Side-chain chemistry at a nanobody interface with a YcaO domain-containing protein

A surface that mixes exposed hydrophobic side chains with open backbone and charged groups poses a double problem: a binder must cover the greasy parts while replacing the water it strips from the polar ones. The site studied here, on a YcaO domain-containing protein from Roseburia intestinalis, was such a surface. All structures and binding effects described below came from prediction, and none from experiment.

Target sequence: MERNIEIIDKLHSYVWAKENEIVIKEYFVDNITFDNLRDCLIGNAKILEEDFEKQIYVVTVDSGINNMNGALIVIQRVDNNKLSLAGYAREGWINQHTAEKAILKIIEQIKSKYKECALL

Starting nanobody: QVQLVESGGSLVQPGGSLRLSCAASGRYASRYDMGWFRQAPGKEREFVAAIDRFFGNTNYADSAKGRFTLSRDNTKNTVYLQMNSLKPDDTAVYYCAATKNFAATPKAEEYPYWGQGTQVTVSS

Computed backbone of the complex, before any changes:
Amino acid sequence: MERNIEIIDKLHSYVWAKENEIVIKEYFVDNITFDNLRDCLIGNAKILEEDFEKQIYVVTVDSGINNMNGALIVIQRVDNNKLSLAGYAREGWINQHTAEKAILKIIEQIKSKYKECALL
Amino acid sequence: QVQLVESGGSLVQPGGSLRLSCAASGRYASRYDMGWFRQAPGKEREFVAAIDRFFGNTNYADSAKGRFTLSRDNTKNTVYLQMNSLKPDDTAVYYCAATKNFAATPKAEEYPYWGQGTQVTVSS
Repeated sequence: MERNIEIIDKLHSYVWAKENEIVIKEYFVDNITFDNLRDCLIGNAKILEEDFEKQIYVVTVDSGINNMNGALIVIQRVDNNKLSLAGYAREGWINQHTAEKAILKIIEQIKSKYKECALL
Repeated sequence: QVQLVESGGSLVQPGGSLRLSCAASGRYASRYDMGWFRQAPGKEREFVAAIDRFFGNTNYADSAKGRFTLSRDNTKNTVYLQMNSLKPDDTAVYYCAATKNFAATPKAEEYPYWGQGTQVTVSS
């Protein structure tokens, strides 16, 4: 909780999301820089904000389905080998897991360009 | 904290067209969904249209579908409501509203920020 304060605060600057509506994920990658992370985001996400001081990108990921909401994702490069992600999407009565799917799309893009960290 | 200023309300003949504008200003004006509501004399405020700030998705009330088009100019933080085929029933004060709620919500109670309104009158 405390270690994710920066990405949650950044997310709340964009949307009013309850804590139980926010999807938190960590991903381990081998030696990713802030600029290289940006390159991984282009193509599958629209960048709304780049915060070099905090090593944060704010992006949106389209659902790919007409008239369906996408997701807002905040990504922080915690260090050379660790990314933290916070995601939010407005769900209807039935949870479509929109934020979780958007995070997976971003992770798949990173995997396509950078070797996953060999943490065992 | 956003301030909203509507413009473009006027007297127009039935069947005519009118374009309303709403300019958002303030430090974070670009970070709000924006919508239009209207209130006729003696009636409750009703949803007209809203546009999502992230994806550009729009939501229209049934009374607006096919006649009204909502668009957004992100460089000016301004939304436009193009109203065609106007009817006397469209006569109302039109209010611009803004919220950080997601997905162009039609629920007025989810909008904490409101403009002063602009009068639209459709009459012969």

Residues are numbered sequentially along each chain, not by an antibody scheme. Initially, the binder's R31 (CDR1) met target S13, Y14 and E49, while F54 and F55 (CDR2) covered a patch including target L48, T60 and L72. CDR3 spanned target W16 and R90. Each variant was built on the best design so far, the incumbent, and compared with it.

1. F102->L, in CDR3, was predicted to bind worse. The phenylalanine had rested against target Y88, A89 and R90, its backbone hydrogen-bonded to R90. With the smaller, non-aromatic leucine the binder could not be placed reliably, leaving the cause uncertain. The starting design stayed.

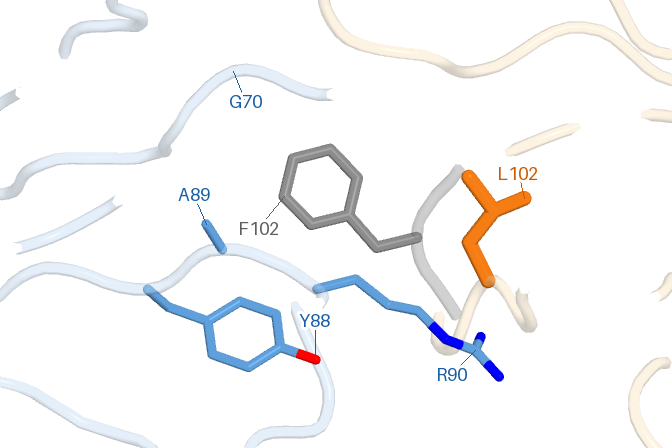
F102->L laid onto the earlier design's pose near target Y88, A89 and R90, with the old side chain gray, the new one orange and target residues blue. The close-ups each come from a single predicted structure, whose polar contacts are dashed; some don't hold up in repeat predictions, and the text doesn't count them.

2. N101->A, in CDR3, raised predicted affinity and became the incumbent. Both side chains only grazed target W16 and R90, but the binder's neighboring K100 gained a backbone-to-backbone hydrogen bond with W16. The smaller residue may have let the loop settle closer.

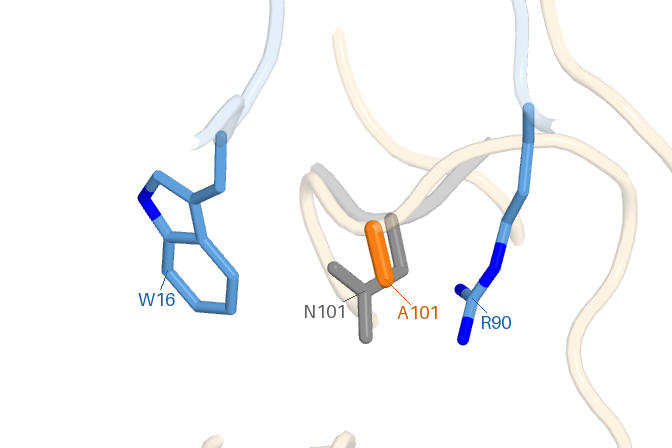
N101->A beside target W16 and R90.

3. K100->M, in CDR3, scored level with the incumbent and was not kept. Methionine gave up lysine's hydrogen bond to the target S13 backbone and added packing on Y14, retaining the W16 contacts. The polar loss and nonpolar gain apparently balanced.

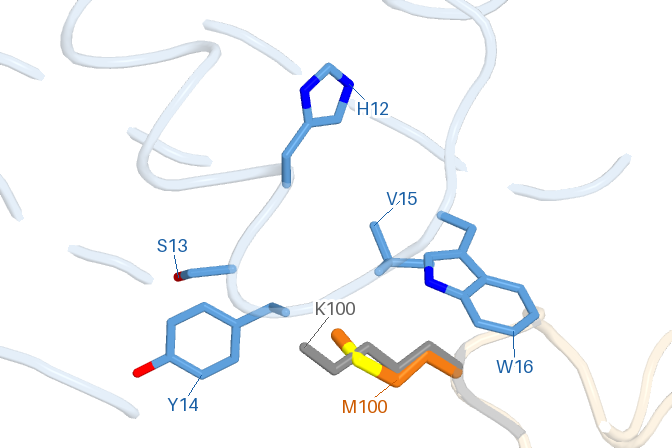
K100->M beside target H12 through W16.

4. D52->S and N57->S in CDR2, with K100->R, were computed to be unfavorable. D52 had only brushed target N69, whereas N57 had lain against target N67 and hydrogen-bonded to N69 and the M68 backbone. The variant lacked a dependable pose, and no single mutation could be blamed.

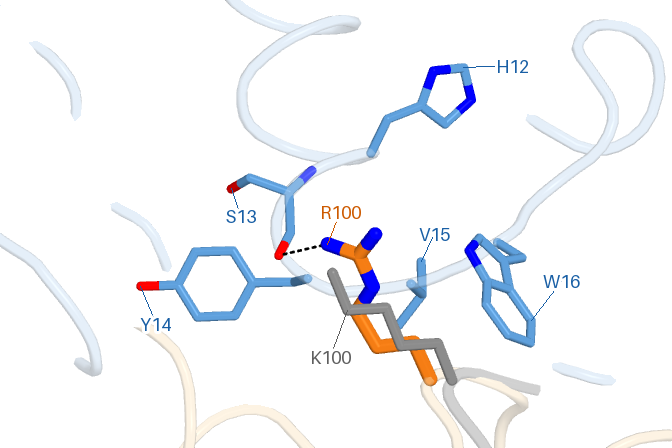
K100->R beside target H12 through W16.

5. F102->L, now alongside A101, was predicted to bind far worse. In this incumbent the ring reached target V15 as well as Y88, A89 and R90. Leucine again left the placement unresolved, suggesting that this version of the loop relied on the ring's broad surface.

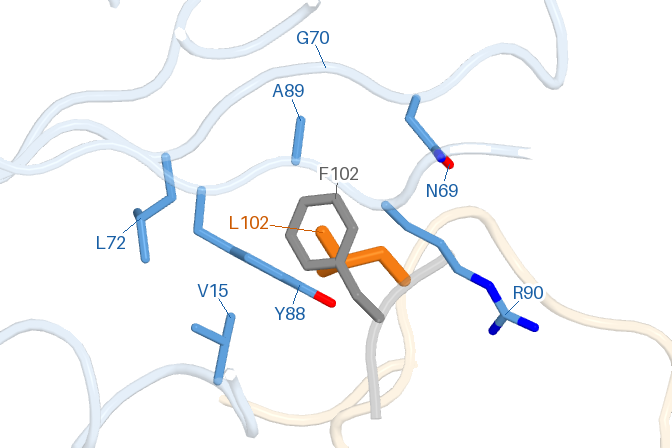
F102->L among target V15, Y88, A89 and R90.

6. A101->T lowered predicted affinity. Threonine made the same marginal contact with target W16 and R90, but the binder's F102 lost its hold on target V15. A branched side chain plausibly shifted the loop, and alanine was retained.

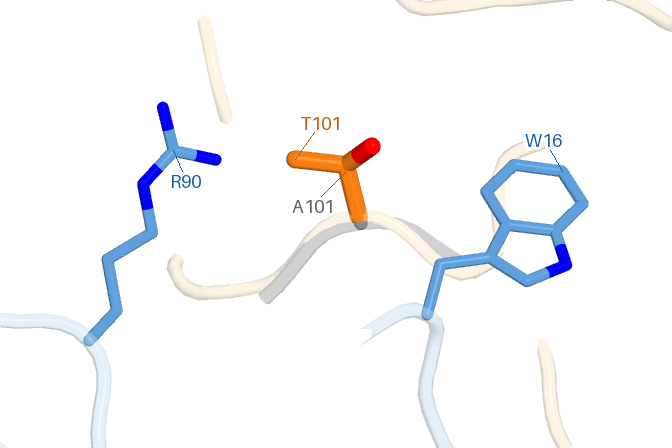
A101->T beside target W16 and R90.

7. N57->D, K100->R and F102->Y together scored far below the incumbent. They replaced the amide bonding to target M68 and N69 with an acid, enlarged the cation at target S13, and added a hydroxyl to the ring at target Y88. No credible complex emerged to distinguish their effects.

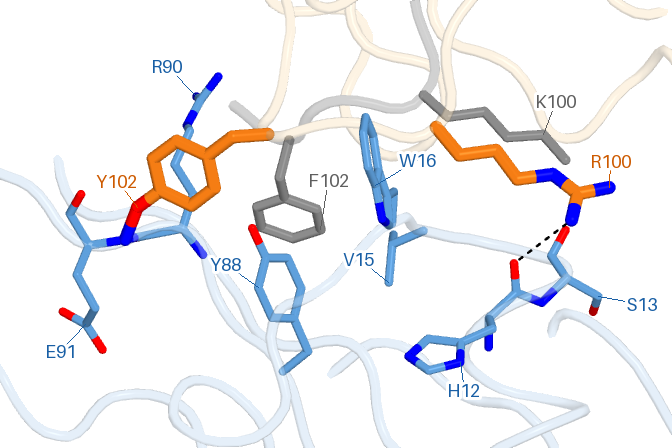
F102->Y and K100->R near target S13, W16, Y88 and R90.

8. T58->D in CDR2, with K100->Q and A103->G in CDR3, was predicted to bind better, and all three were carried forward. D58 kept the backbone hydrogen bond to target N67. Q100 kept lysine's bonds to target S13 and W16, without the charge or the W16 packing. Glycine gave up alanine's contact with target R90, while the binder's F102 reached target N69 and N57 lost its bond there. This variant alone could not apportion the credit.

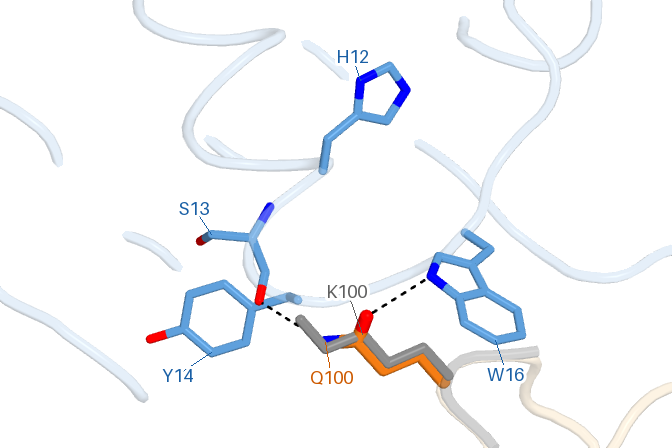
K100->Q beside target H12, S13, Y14 and W16.

9. R53->K, in CDR2, was expected to hurt and was discarded. Arginine had hydrogen-bonded to the target Y14 backbone, whereas lysine merely skimmed Y14 and V15. Since the charge was unchanged, the reach and geometry of the guanidinium group probably mattered.

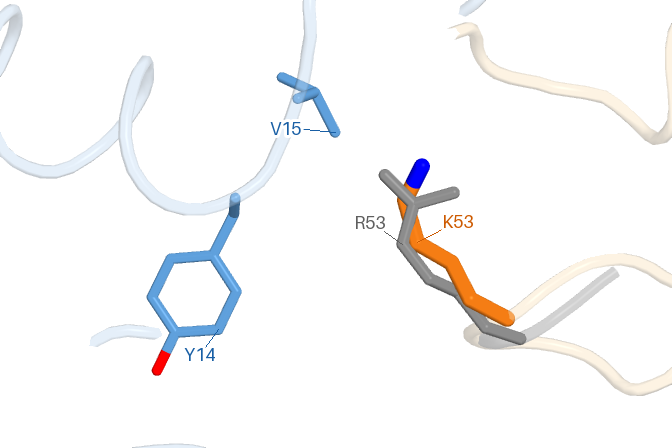
R53->K beside target Y14 and V15.

10. With Q100->M, predicted affinity rose, giving a new incumbent. Methionine traded the hydrogen bond to the target S13 backbone for packing along S13, Y14, V15 and W16, and kept the backbone pairing with W16. The binder's N57 also regained its bond to target N69. Nonpolar coverage seemed to outweigh glutamine's bond here, although methionine had only matched lysine in the earlier loop.

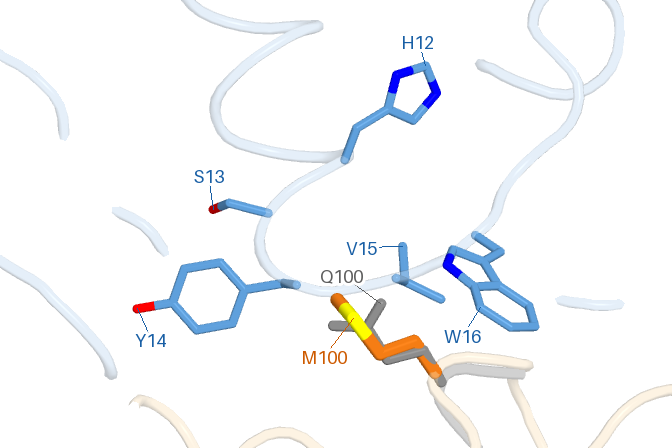
Q100->M beside target H12 through W16.

11. G103->A scored below the incumbent. Neither residue did more than graze target N69, but the binder's F102 lost its packing there and R31 lost a hydrogen bond to target Y14. The methyl group may have restricted the loop's shape, and glycine stayed.

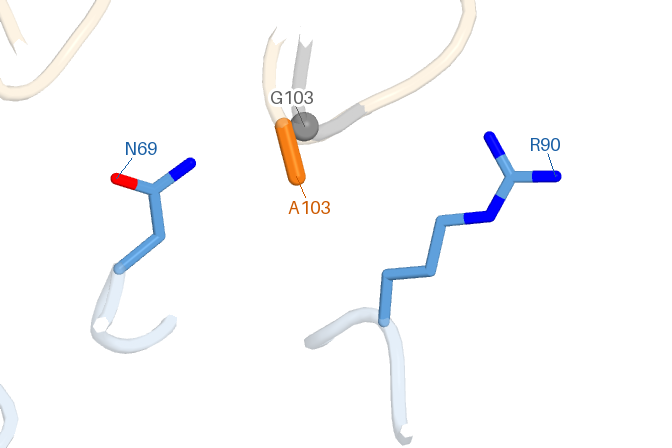
G103->A near target N69 and R90.

12. R53->Y was computed to be strongly unfavorable. Tyrosine lay against target Y14 but lost the bond to its backbone. The binder's Y28, F54 and Y113 gained packing on target S13, V15 and W16, respectively, while F55 left target A71. As with lysine, the missing hydrogen bond was a likely cause, and extra packing did not compensate.

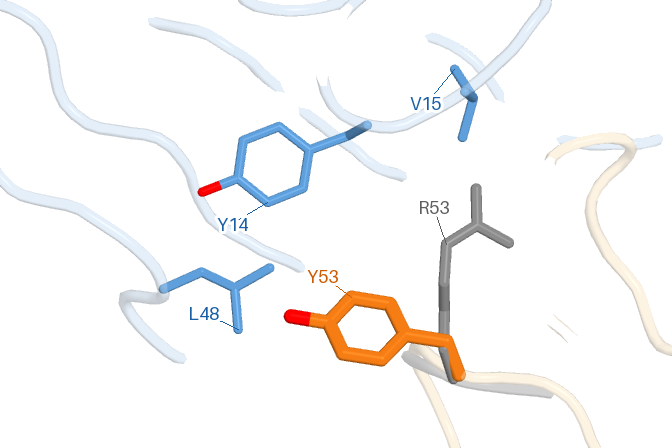
R53->Y near target Y14, V15 and L48.

13. D52->F, F102->V and P112->I were predicted to bind much worse. They added bulk near target N69, shrank the residue covering target Y88, and replaced the rigid CDR3 proline resting on target W16. The binder's placement became uncertain, so their separate costs remained unknown.

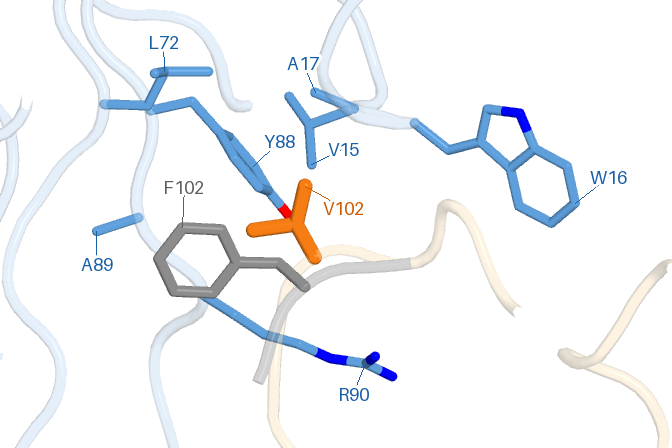
F102->V laid onto the earlier design's pose near target V15, Y88 and R90.

14. F102->L, on the incumbent carrying D58, M100 and G103, was predicted to bind better and was adopted. Leucine kept the packing on target Y88 and the backbone bond to R90, but shed the ring's other contacts. The binder's R31 lost its salt bridge to target E49, and F55 and N57 lost contacts with target N69. These losses did not explain the gain. The reversal from variants 1 and 5 suggested that leucine's fit depended on the intervening mutations.

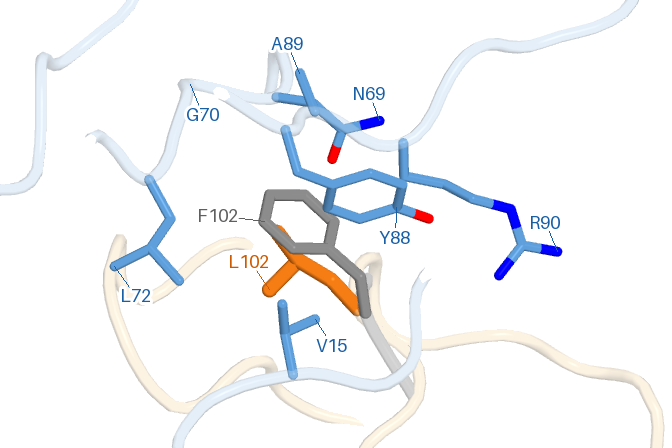
F102->L among target V15, N69, Y88 and R90.

15. Predicted affinity fell sharply with N57->S. The shorter serine hydrogen-bonded to target N69 but lost asparagine's packing on N67 and its bond to the M68 backbone. The binder's F55 shifted from target D62 to N69, and R31 recovered its salt bridge. Asparagine's reach to the backbone appeared more valuable than these gains.

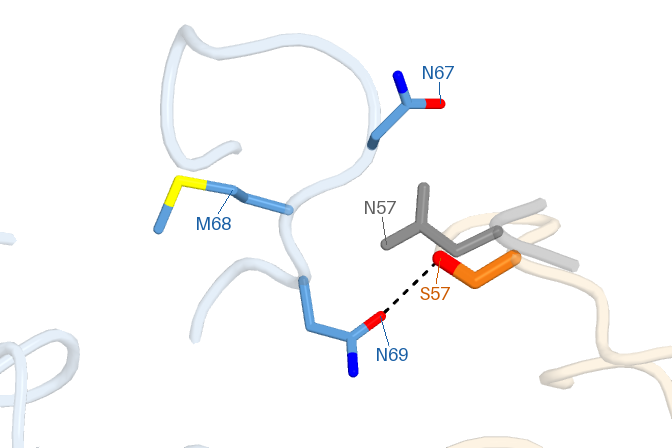
N57->S beside target N67, M68 and N69.

16. D52->S, N57->S and D58->T were together expected to hurt. Both serines hydrogen-bonded to target N69, S57 lay against target N67, and T58 added a bond to N67. Yet the M68 backbone bond and the binder's F55 contact with target D62 were again missing, consistent with variant 15, though the mutations' shares were not separable.

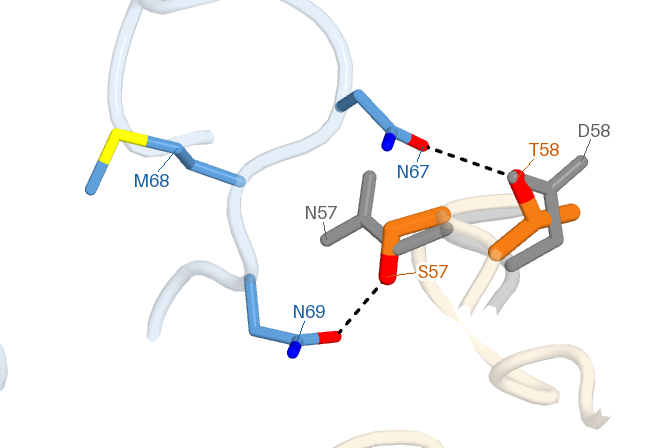
N57->S and D58->T beside target N67, M68 and N69.

17. G103->A, now next to L102, scored far below the incumbent. Alanine itself only brushed target R90, but hydrogen bonds were lost from the binder's R53 to target Y14, D58 to N67 and L102 to R90, although R31 regained its salt bridge. The small addition apparently disturbed the seating of both CDR2 and CDR3.

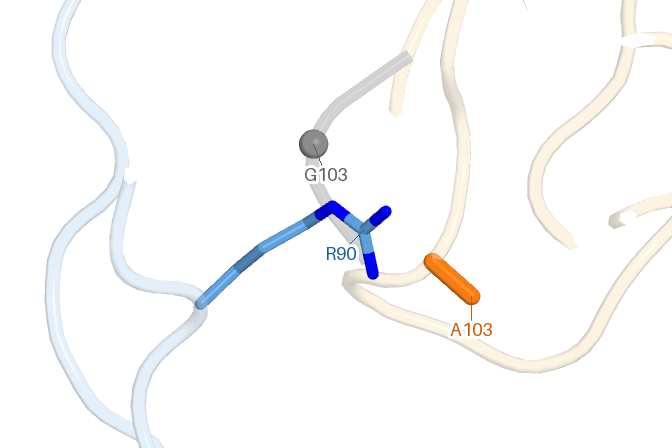
G103->A near target R90, with the old binder laid onto the new pose.

Variant 14 was the best overall, carrying T58->D, K100->M, N101->A, F102->L and A103->G. It was predicted to bind far better than the starting design, with a confidently modelled interface.

Final nanobody: QVQLVESGGSLVQPGGSLRLSCAASGRYASRYDMGWFRQAPGKEREFVAAIDRFFGNDNYADSAKGRFTLSRDNTKNTVYLQMNSLKPDDTAVYYCAATMALGATPKAEEYPYWGQGTQVTVSS

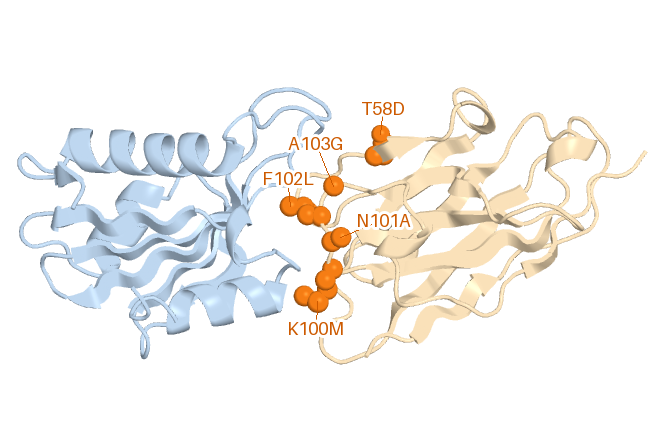
The final complex, with the target pale blue, the binder pale orange and side chains that differ from the start as orange spheres.

The predictions favored a binder that satisfied this target's exposed backbone: arginine at 53 for target Y14, asparagine at 57 for target M68, and main-chain bonds from positions 58, 100 and 102 to target N67, W16 and R90. In CDR3 they favored methionine at 100 along target S13 to V15, alanine at 101 and glycine at 103. Position 102 suited a hydrophobic residue against target Y88, with leucine preferred to phenylalanine only in the later background. The binder's aromatic F54 and F55 covered the hydrophobic patch, R31 held target S13 and Y14, and E110 paired with target R90, but these were never varied, and aspartate at 58 was never tested alone. The predictions argued against enlarging 101 or 103, replacing R53 with lysine or tyrosine, and shortening N57 to serine. Neither extra bonds to target N69 nor the salt bridge to target E49 made up for lost backbone hydrogen bonds.